A binder for this site on a thioesterase from an unclassified Rhizobium faced two chemical tasks. It had to satisfy the backbone hydrogen bonds of an exposed strand edge, and also fit the neighboring helical surface, where hydrocarbon side chains lay among histidines and other polar groups. All structures and effects described here were computed, and remain plausible but untested predictions.

Target sequence: MGHMNVQYYVAAFDQAMWHLVHALGYRTEWQKERGEGWADVQHNVSFSKELAVGSLFYVESAVSNIGGKSLTSFHRLYNINGELSASNEIKSVYFDLVERKGLVLPDEIRLNAEKHLEHKKLPGN

Starting binder, 94 residues: GLSLVSNALVVIIKNGNKLVQFVLYQADGLSKDDMLKRLEELKNFFKKLKEKYEDKEKLEKYIKKTEALQKKIEEADDDKYFDIFKKDAKHFNQ

This is the structural model for those sequences.
């Protein structure tokens, strides 16, 4: 009843994703100037401890996988006591907004994504 | 409906290979006293992070900005404090 609903979590993860790609070198001006953006093709959300509406929280974001045209990022939302409230693994495709098809990641973004790559064992080989 | 006005204060810190974003959600409708309590929580959390995160100087800067915002809000008229919060939140990362 006074807890954050799914819509608030989704907004927080979306904002975190945009901050992450900006840190990787993407600029929102590229949408108009180049017709290039991002398409989220999968979200895998898990919910743990509830978070009261209006509570302070923080999101840690890192890159978990780098494909030819795609980026997988992992986001963990914590309350101020460091307890996990939710997590989201997001697979995003670099995208031609005019032709509506996937694009190879620009070299600068790929290089920066490697610097943010989370060092852990990946399931699925 | 979803209101995004409530996440007006955002702090972004780089820590190793991670990007860390702090969000004060749902400030819309908070009383002056509740807002001050949340800013105190944020300040205390930054103090804890100074012990763990590499960029201690940036966290000290945010602690001082939080204290300054608390003082402005404490001193504000009861019909002005929310506007002060929104104005300062827009530039908090700068």
């Amino acid at each position: 009843m006074g807890h954050m609903n799914v819509q608030y979590y989704v907004a927080a993860f979306d904002q975190a994703m945009w901050h992450l790609v900006h840190a990787l070198g993407y600029r929102t001006e590229w949408q108009k100037e180049r017709g290039e953006g991002w398409a989220d093709v999968q979200h895998n959300v898990s919910f743990s401890k509830e978070l009261a509406v209006g509570s302070l929280f923080y999101v840690e974001s890192a890159v978990s996988n780098i494909g030819g045209k795609s980026l997988t990022s992992f986001h963990r939302l914590y309350n101020i006591n460091g307890e996990l409230s939710a997590s989201n693994e997001i697979k995003s495709v670099y995208f031609d907004l005019v032709e509506r098809k996937g694009l190879v990641l620009p070299d600068e973004i790929r290089l920066n994504a490697e610097k943010h790559l989370e060092h852990k064992k990946l399931p699925g080989n | 409906g979803l209101s995004l006005v409530s996440n007006a204060l955002v702090v972004i810190i780089k820590n190793g290979n991670k990007l860390v974003q702090f969000v004060l959600y749902q400030a819309d409708g908070l009383s002056k006293d509740d807002m001050l309590k949340r800013l105190e929580e944020l300040k205390n959390f930054f103090k804890k992070l100074k012990e763990k995160y590499e960029d201690k100087e940036k966290l000290e800067k945010y602690i001082k900005k939080t204290e300054a915002l608390q003082k402005k809000i404490e001193e504000a008229d009861d019909d002005k404090y929310f506007d002060i919060f929104k104005k300062d939140a827009k530039h908090f990362n700068q």

In the starting model, the binder's second strand paired with the target's through Phe57, Val59 and Ser61, while its first helix covered the target's Gly54, Leu56, Tyr58 and Ile80. Each candidate carried swaps in the binder and was compared with the template, the best design up to that point.

Binding under the swaps of glutamine 21 to arginine, leucine 24 to lysine and arginine 38 to tyrosine was predicted to be impaired. Gln21 had hydrogen-bonded to the target's His19, and Arg38 to its Gly54 backbone. The candidate could not be placed reliably, so its contacts offered no explanation, and the template stayed.

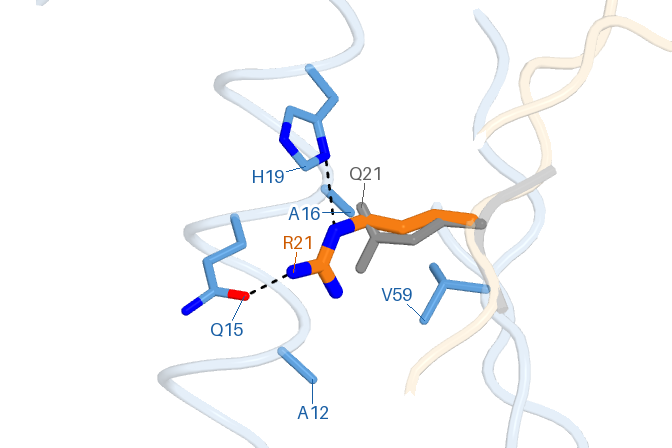
Glutamine 21 to arginine near the target's Gln15 and His19, with the old side chain gray, the new orange and target residues blue. Only one of the repeated predictions is pictured each time, with dashes for its possible hydrogen bonds; only those that persist from model to model count as bonds in the text.

The computed effect of tyrosine 25 to tryptophan with arginine 38 to tyrosine was neutral. The larger ring at loop position 25 kept the target's Tyr8 and Phe57 and reached Ala11, while Tyr38 gave up the Gly54 hydrogen bond to rest against Ser55. Gain and loss may have cancelled; neither swap was kept.

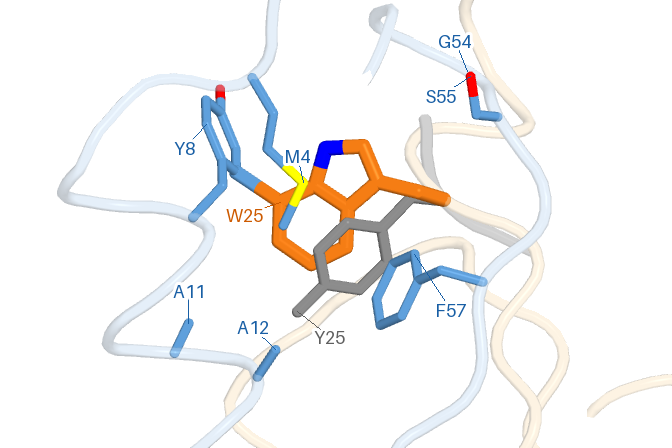
Tyrosine 25 to tryptophan beside the target's Tyr8, Ala11 and Phe57.

With leucine 19 to methionine and tyrosine 25 to methionine, the modelled grip was about as tight as before. Met19 left the target's His19, Leu20 and Ala23 for Glu60 and lost its backbone bond to Ser61; Met25 moved to the target's Leu56. The contacts did not explain this tolerance, and the template was unchanged.

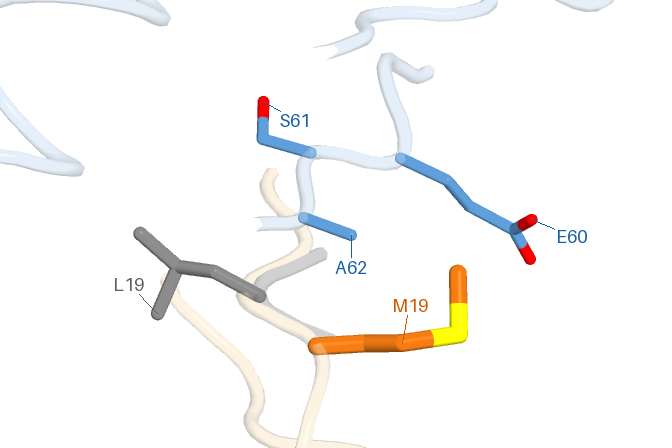
Leucine 19 to methionine by the target's Glu60 and Ser61, with the old binder laid onto the new pose.

The likely effect of asparagine 7 to phenylalanine, leucine 19 to phenylalanine and tyrosine 25 to lysine was that predicted binding grew weaker. Loop residue Asn7 had made no steady contact, whereas the other two had supplied nonpolar surface. With no dependable pose, the cause remained open, and the candidate was dropped.

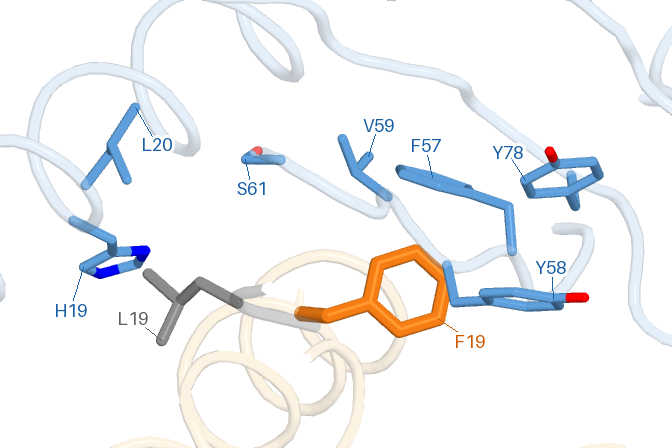
Leucine 19 to phenylalanine near the target's His19, Leu20 and Ser61, with the variant laid onto the earlier pose.

The candidate with glutamine 21 to glutamate and lysine 58 to leucine showed greatly improved predicted binding and became the template. Glu21 retained the hydrogen bonds to the target's His19 and Val59 backbone, and now also lay against Val59. A carboxylate may suit a histidine donor better than an amide does. However, Leu58, in the second helix and without steady target contact, could have contributed indirectly.

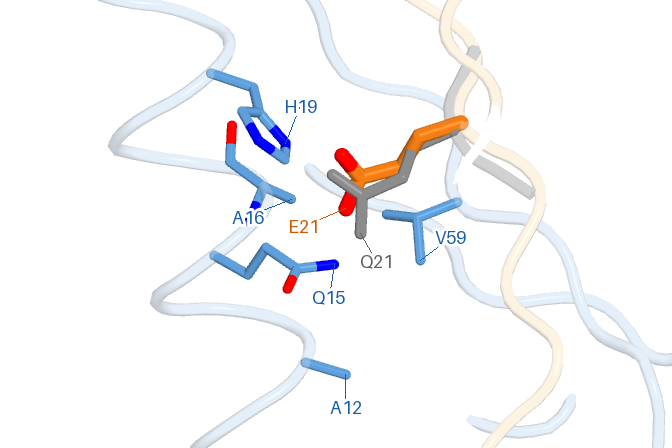
Glutamine 21 to glutamate among the target's Ala16, His19 and Val59.

Asparagine 17 to aspartate with tyrosine 25 to phenylalanine was predicted to weaken the interaction and was not retained. Loop residue Asn17 had hydrogen-bonded to the backbone of the target's Leu117 and Glu118. Aspartate lost those bonds, plausibly because it lacks the amide's donor group. Phe25 kept the target's Tyr8 and Phe57 but lost Met4.

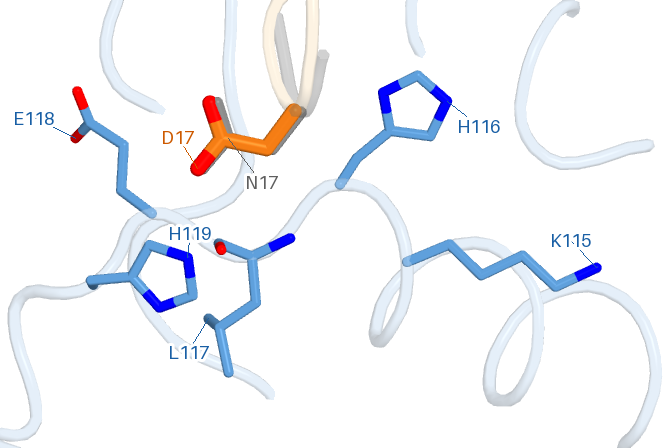
Asparagine 17 to aspartate beside the target's His116, Leu117 and Glu118.

Binding under leucine 19 to isoleucine, glutamine 26 to aspartate and leucine 49 to glutamate was predicted to improve, making this the template. Ile19, whose branching suits a strand, kept the target's Leu20, Ala23 and Ser61 and exchanged His19 for His116. Loop position 26, by then disengaged, gained a hydrogen bond to the target's Tyr8 and contact with Val53. Glu49 made no steady contact, and the credit could not be divided.

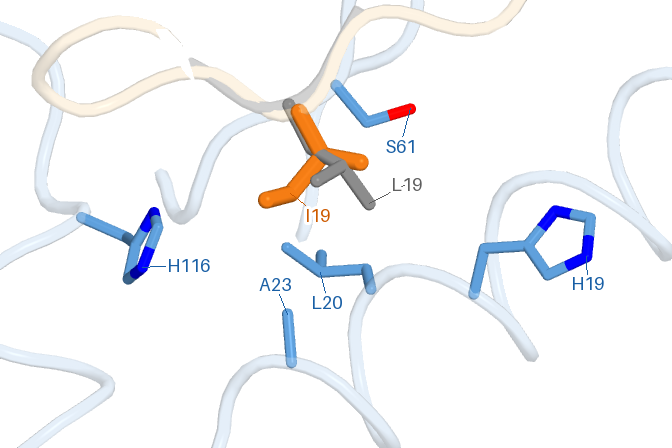
Leucine 19 to isoleucine among the target's Leu20, Ala23 and His116.

The modelled effect of lysine 18 to histidine with leucine 24 to phenylalanine was strongly detrimental, and both were discarded. Lys18 had formed a salt bridge with the target's Glu60; the shorter, mostly neutral histidine met Ala62 instead. Losing the ion pair was a plausible cause, although Phe24 also brought extra bulk against the target's Leu56.

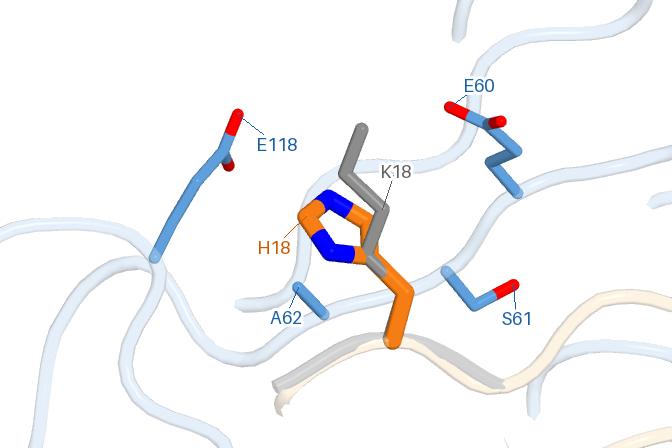
Lysine 18 to histidine near the target's Glu60 and Ala62.

With lysine 14 to proline and aspartate 88 to glutamate, the predicted grip was tighter, and both entered the template. Lys14 of the first strand had touched the target's His116, but neither new residue made steady contact. Glu21 gained contact with the target's His19. Proline may have stiffened the binder, though the contacts left the gain largely unexplained.

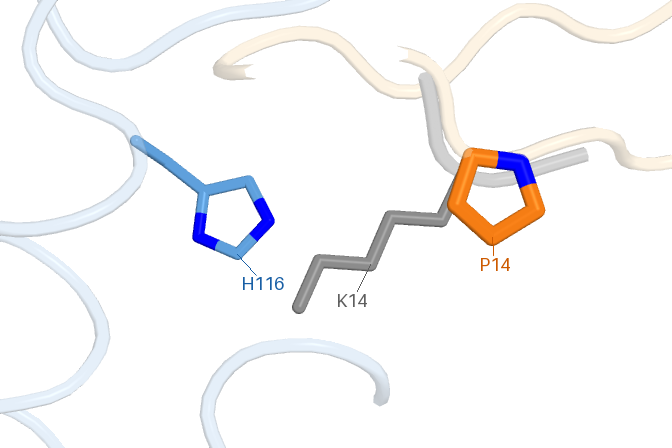
Lysine 14 to proline near the target's His116.

The effect of isoleucine 19 to threonine, glutamate 21 to arginine and valine 23 to alanine was weaker predicted binding, so the template stood. All kept their backbone pairing, and Ala23 of the binder still met the target's Phe57. However, Thr19 lost the target's Ala23 and His116, and Arg21 lost Ala16 and His19, suggesting that strand pairing alone was not enough.

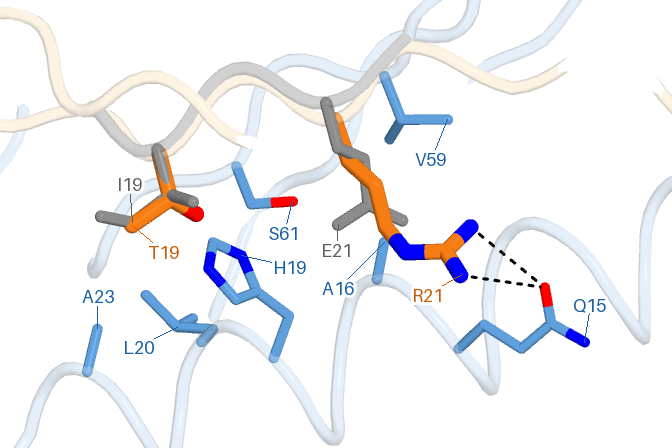
Glutamate 21 to arginine and isoleucine 19 to threonine near the target's Gln15, His19 and Ala23.

The candidate with glutamate 21 to arginine and arginine 38 to tyrosine showed sharply reduced computed binding and was set aside. Arg21 kept a hydrogen bond to the target's Gln15 but lost His19, and Tyr38 lost the Gly54 bond. Since Tyr38 had been tolerated in an earlier pairing, the long, positive side chain at 21 was the likelier cause.

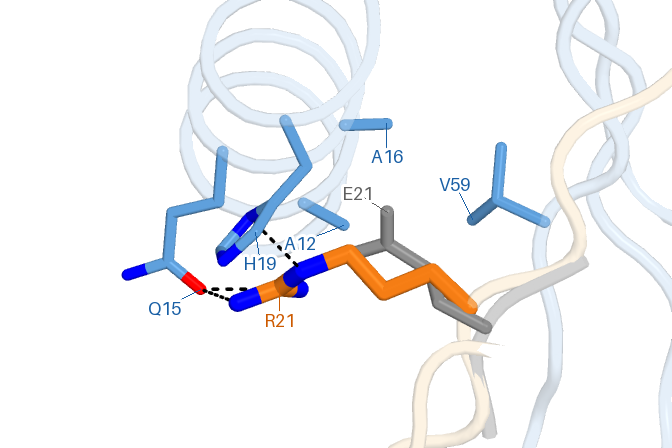
Glutamate 21 to arginine beside the target's Gln15, Ala16 and His19.

Valine 5 to serine with phenylalanine 45 to isoleucine was predicted to leave the interaction much as it was, and neither was adopted. Position 5 only grazed the target's Gln15 either way. Ile45, on the first helix, held the target's Ile80 but lost Tyr58. New contacts from the binder's Leu2 and Leu4 may have compensated.

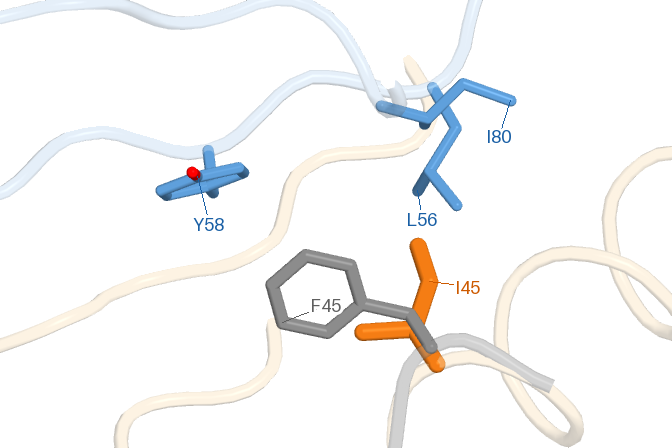
Phenylalanine 45 to isoleucine by the target's Tyr58 and Ile80.

Binding under leucine 24 to methionine and leucine 42 to glutamine was predicted to be severely impaired, leaving the template in place. Both leucines had rested on the target's Leu56, as did their replacements. A flexible thioether and a polar amide probably covered this hydrocarbon less well, though the contacts hardly explained so large a loss.

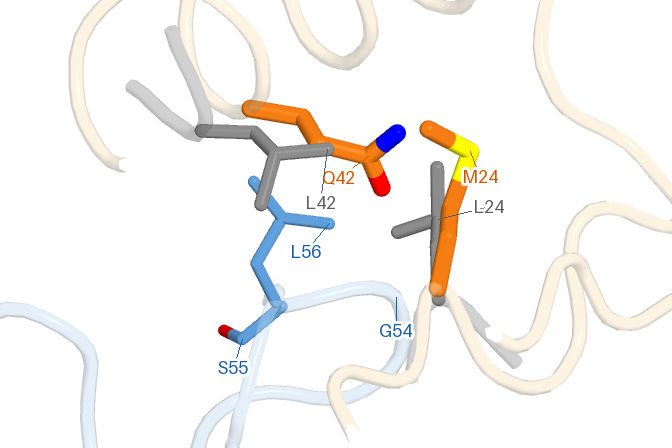
Leucine 24 to methionine and leucine 42 to glutamine around the target's Leu56.

The computed effect of arginine 38 to lysine with leucine 42 to methionine was detrimental, and the pair was dropped. Lys38 preserved the charge but lost the hydrogen bond to the target's Gly54 and the contact with Ser55. Met42 still met the target's Leu56, perhaps less snugly. Either swap could have been responsible.

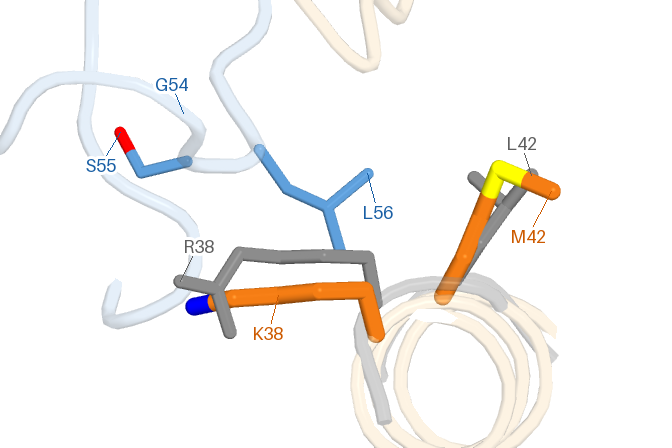
Arginine 38 to lysine and leucine 42 to methionine near the target's Gly54, Ser55 and Leu56.

With leucine 2 to lysine and glutamate 21 to threonine, the modelled grip was scarcely tighter or looser, and the template remained. Lys2 released the target's Trp18 and Thr28. Thr21 lost the side-chain hydrogen bonds but still touched the target's His19, while the binder's Leu4, Val10 and Ile19 gained contacts. A negative charge at 21 thus appeared dispensable in this setting.

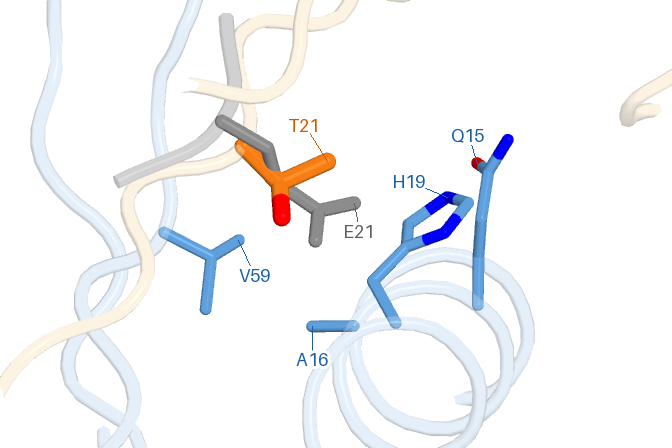
Glutamate 21 to threonine beside the target's Gln15 and His19.

The likely effect of isoleucine 12 to serine with isoleucine 19 to glutamine was that modelled binding became weaker, so neither advanced. Ser12, in the first strand, still met the target's His19, but with a much smaller side chain. Gln19 lost the target's Ala23 and His116, as threonine had, suggesting that polar groups suited this patch poorly.

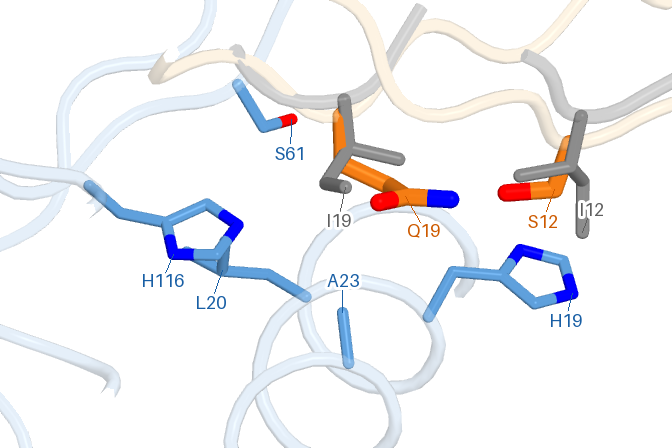
Isoleucine 19 to glutamine and isoleucine 12 to serine near the target's His19, Ala23 and His116.

The candidate with valine 5 to leucine, isoleucine 12 to leucine and valine 20 to tyrosine showed essentially unchanged predicted binding and was not kept. Leu5 reached the target's Ala11 and Ala12, Leu12 retained His19, and Tyr20 added a hydrogen bond to Glu60. The loss of contacts from the binder's Leu24 and Asp26 may have offset these gains.

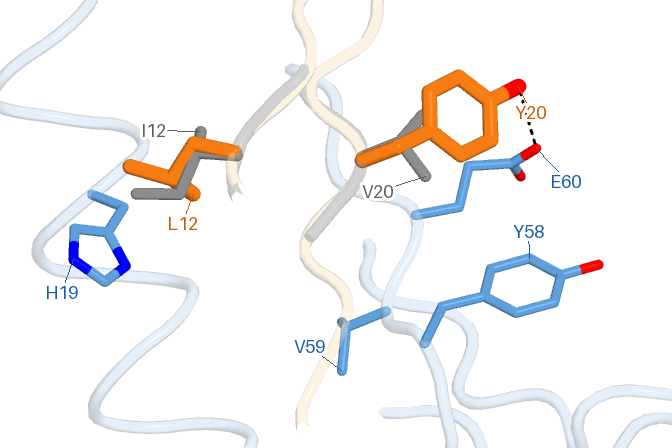
Valine 20 to tyrosine and isoleucine 12 to leucine near the target's His19, Tyr58 and Glu60.

Isoleucine 12 to leucine with leucine 24 to arginine was predicted to weaken the interaction greatly, and the template held. Arg24 left the target's Leu56 for Gln15 and Phe57. The pose shifted, with the binder's Val20 now pairing with the target's Ser61 and its Asn17 losing contacts. As Leu12 had just been tolerated, the charge at 24 probably drove the slip.

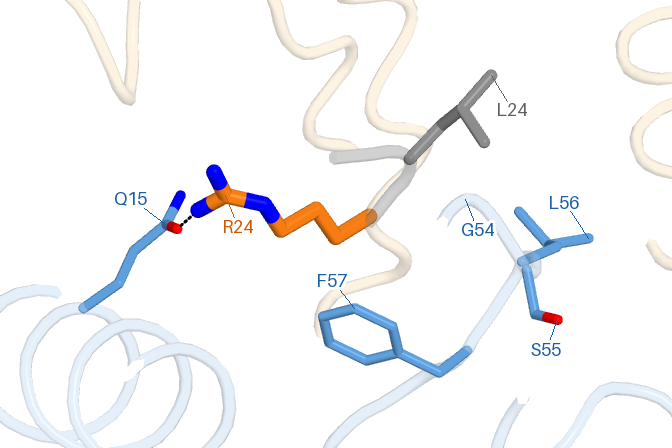
Leucine 24 to arginine near the target's Gln15, Leu56 and Phe57.

Binding under glutamate 21 to alanine, leucine 42 to lysine and phenylalanine 45 to tryptophan was predicted to be severely impaired, and none was kept. Ala21 retained only its backbone bond to the target's Val59. Lys42 brought a charge beside the target's Leu56, while Trp45 preserved Tyr58 and Ile80. The first two changes seemed the likelier causes.

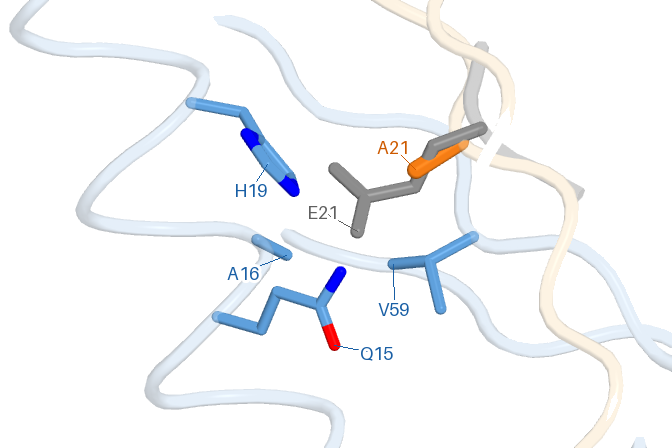
Glutamate 21 to alanine beside the target's Gln15, His19 and Val59.

The best design was therefore the template completed by Pro14 and Glu88, which also carried Ile19, Glu21, Asp26, Glu49 and Leu58. Its interface was modelled with confidence, and its predicted binding far exceeded that of the start.

Final binder: GLSLVSNALVVIIPNGNKIVEFVLYDADGLSKDDMLKRLEELKNFFKKEKEKYEDKELLEKYIKKTEALQKKIEEADDDKYFDIFKKEAKHFNQ

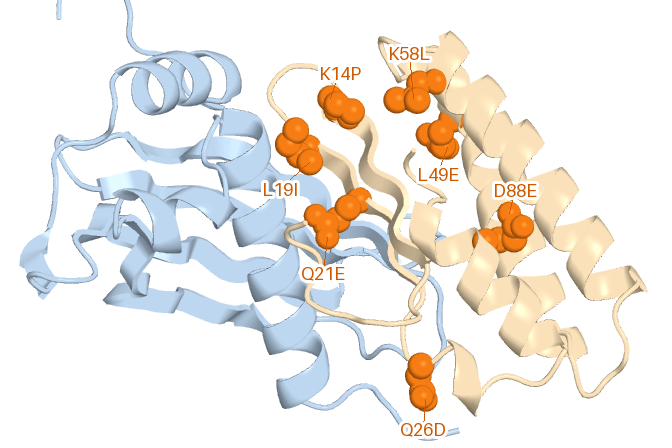
The final complex, with the target pale blue, the binder pale orange and side chains differing from the start as orange spheres.

Although every swap was tested alongside others, the predictions favored a consistent arrangement. Binder positions 19, 21 and 23 paired with the target's Ser61, Val59 and Phe57. Position 19 preferred an aliphatic side chain, with isoleucine reaching the target's Ala23 and His116. Position 21 did best with glutamate, hydrogen-bonded to the target's Gln15 and His19, though threonine was tolerated. Leucines at 24 and 42 covered the target's Leu56, with nonpolar residues at 12 and 45 against its His19 and Ile80. Around these, Lys18 supplied a positive charge for the target's Glu60, while Asn17 and Arg38 offered donors to its backbone. Positions 20 and 25 allowed more variety.

The predictions argued against arginine or alanine at 21, polar residues at 19, replacing either leucine over the target's Leu56, and giving up the amide at 17 or the salt bridge at 18.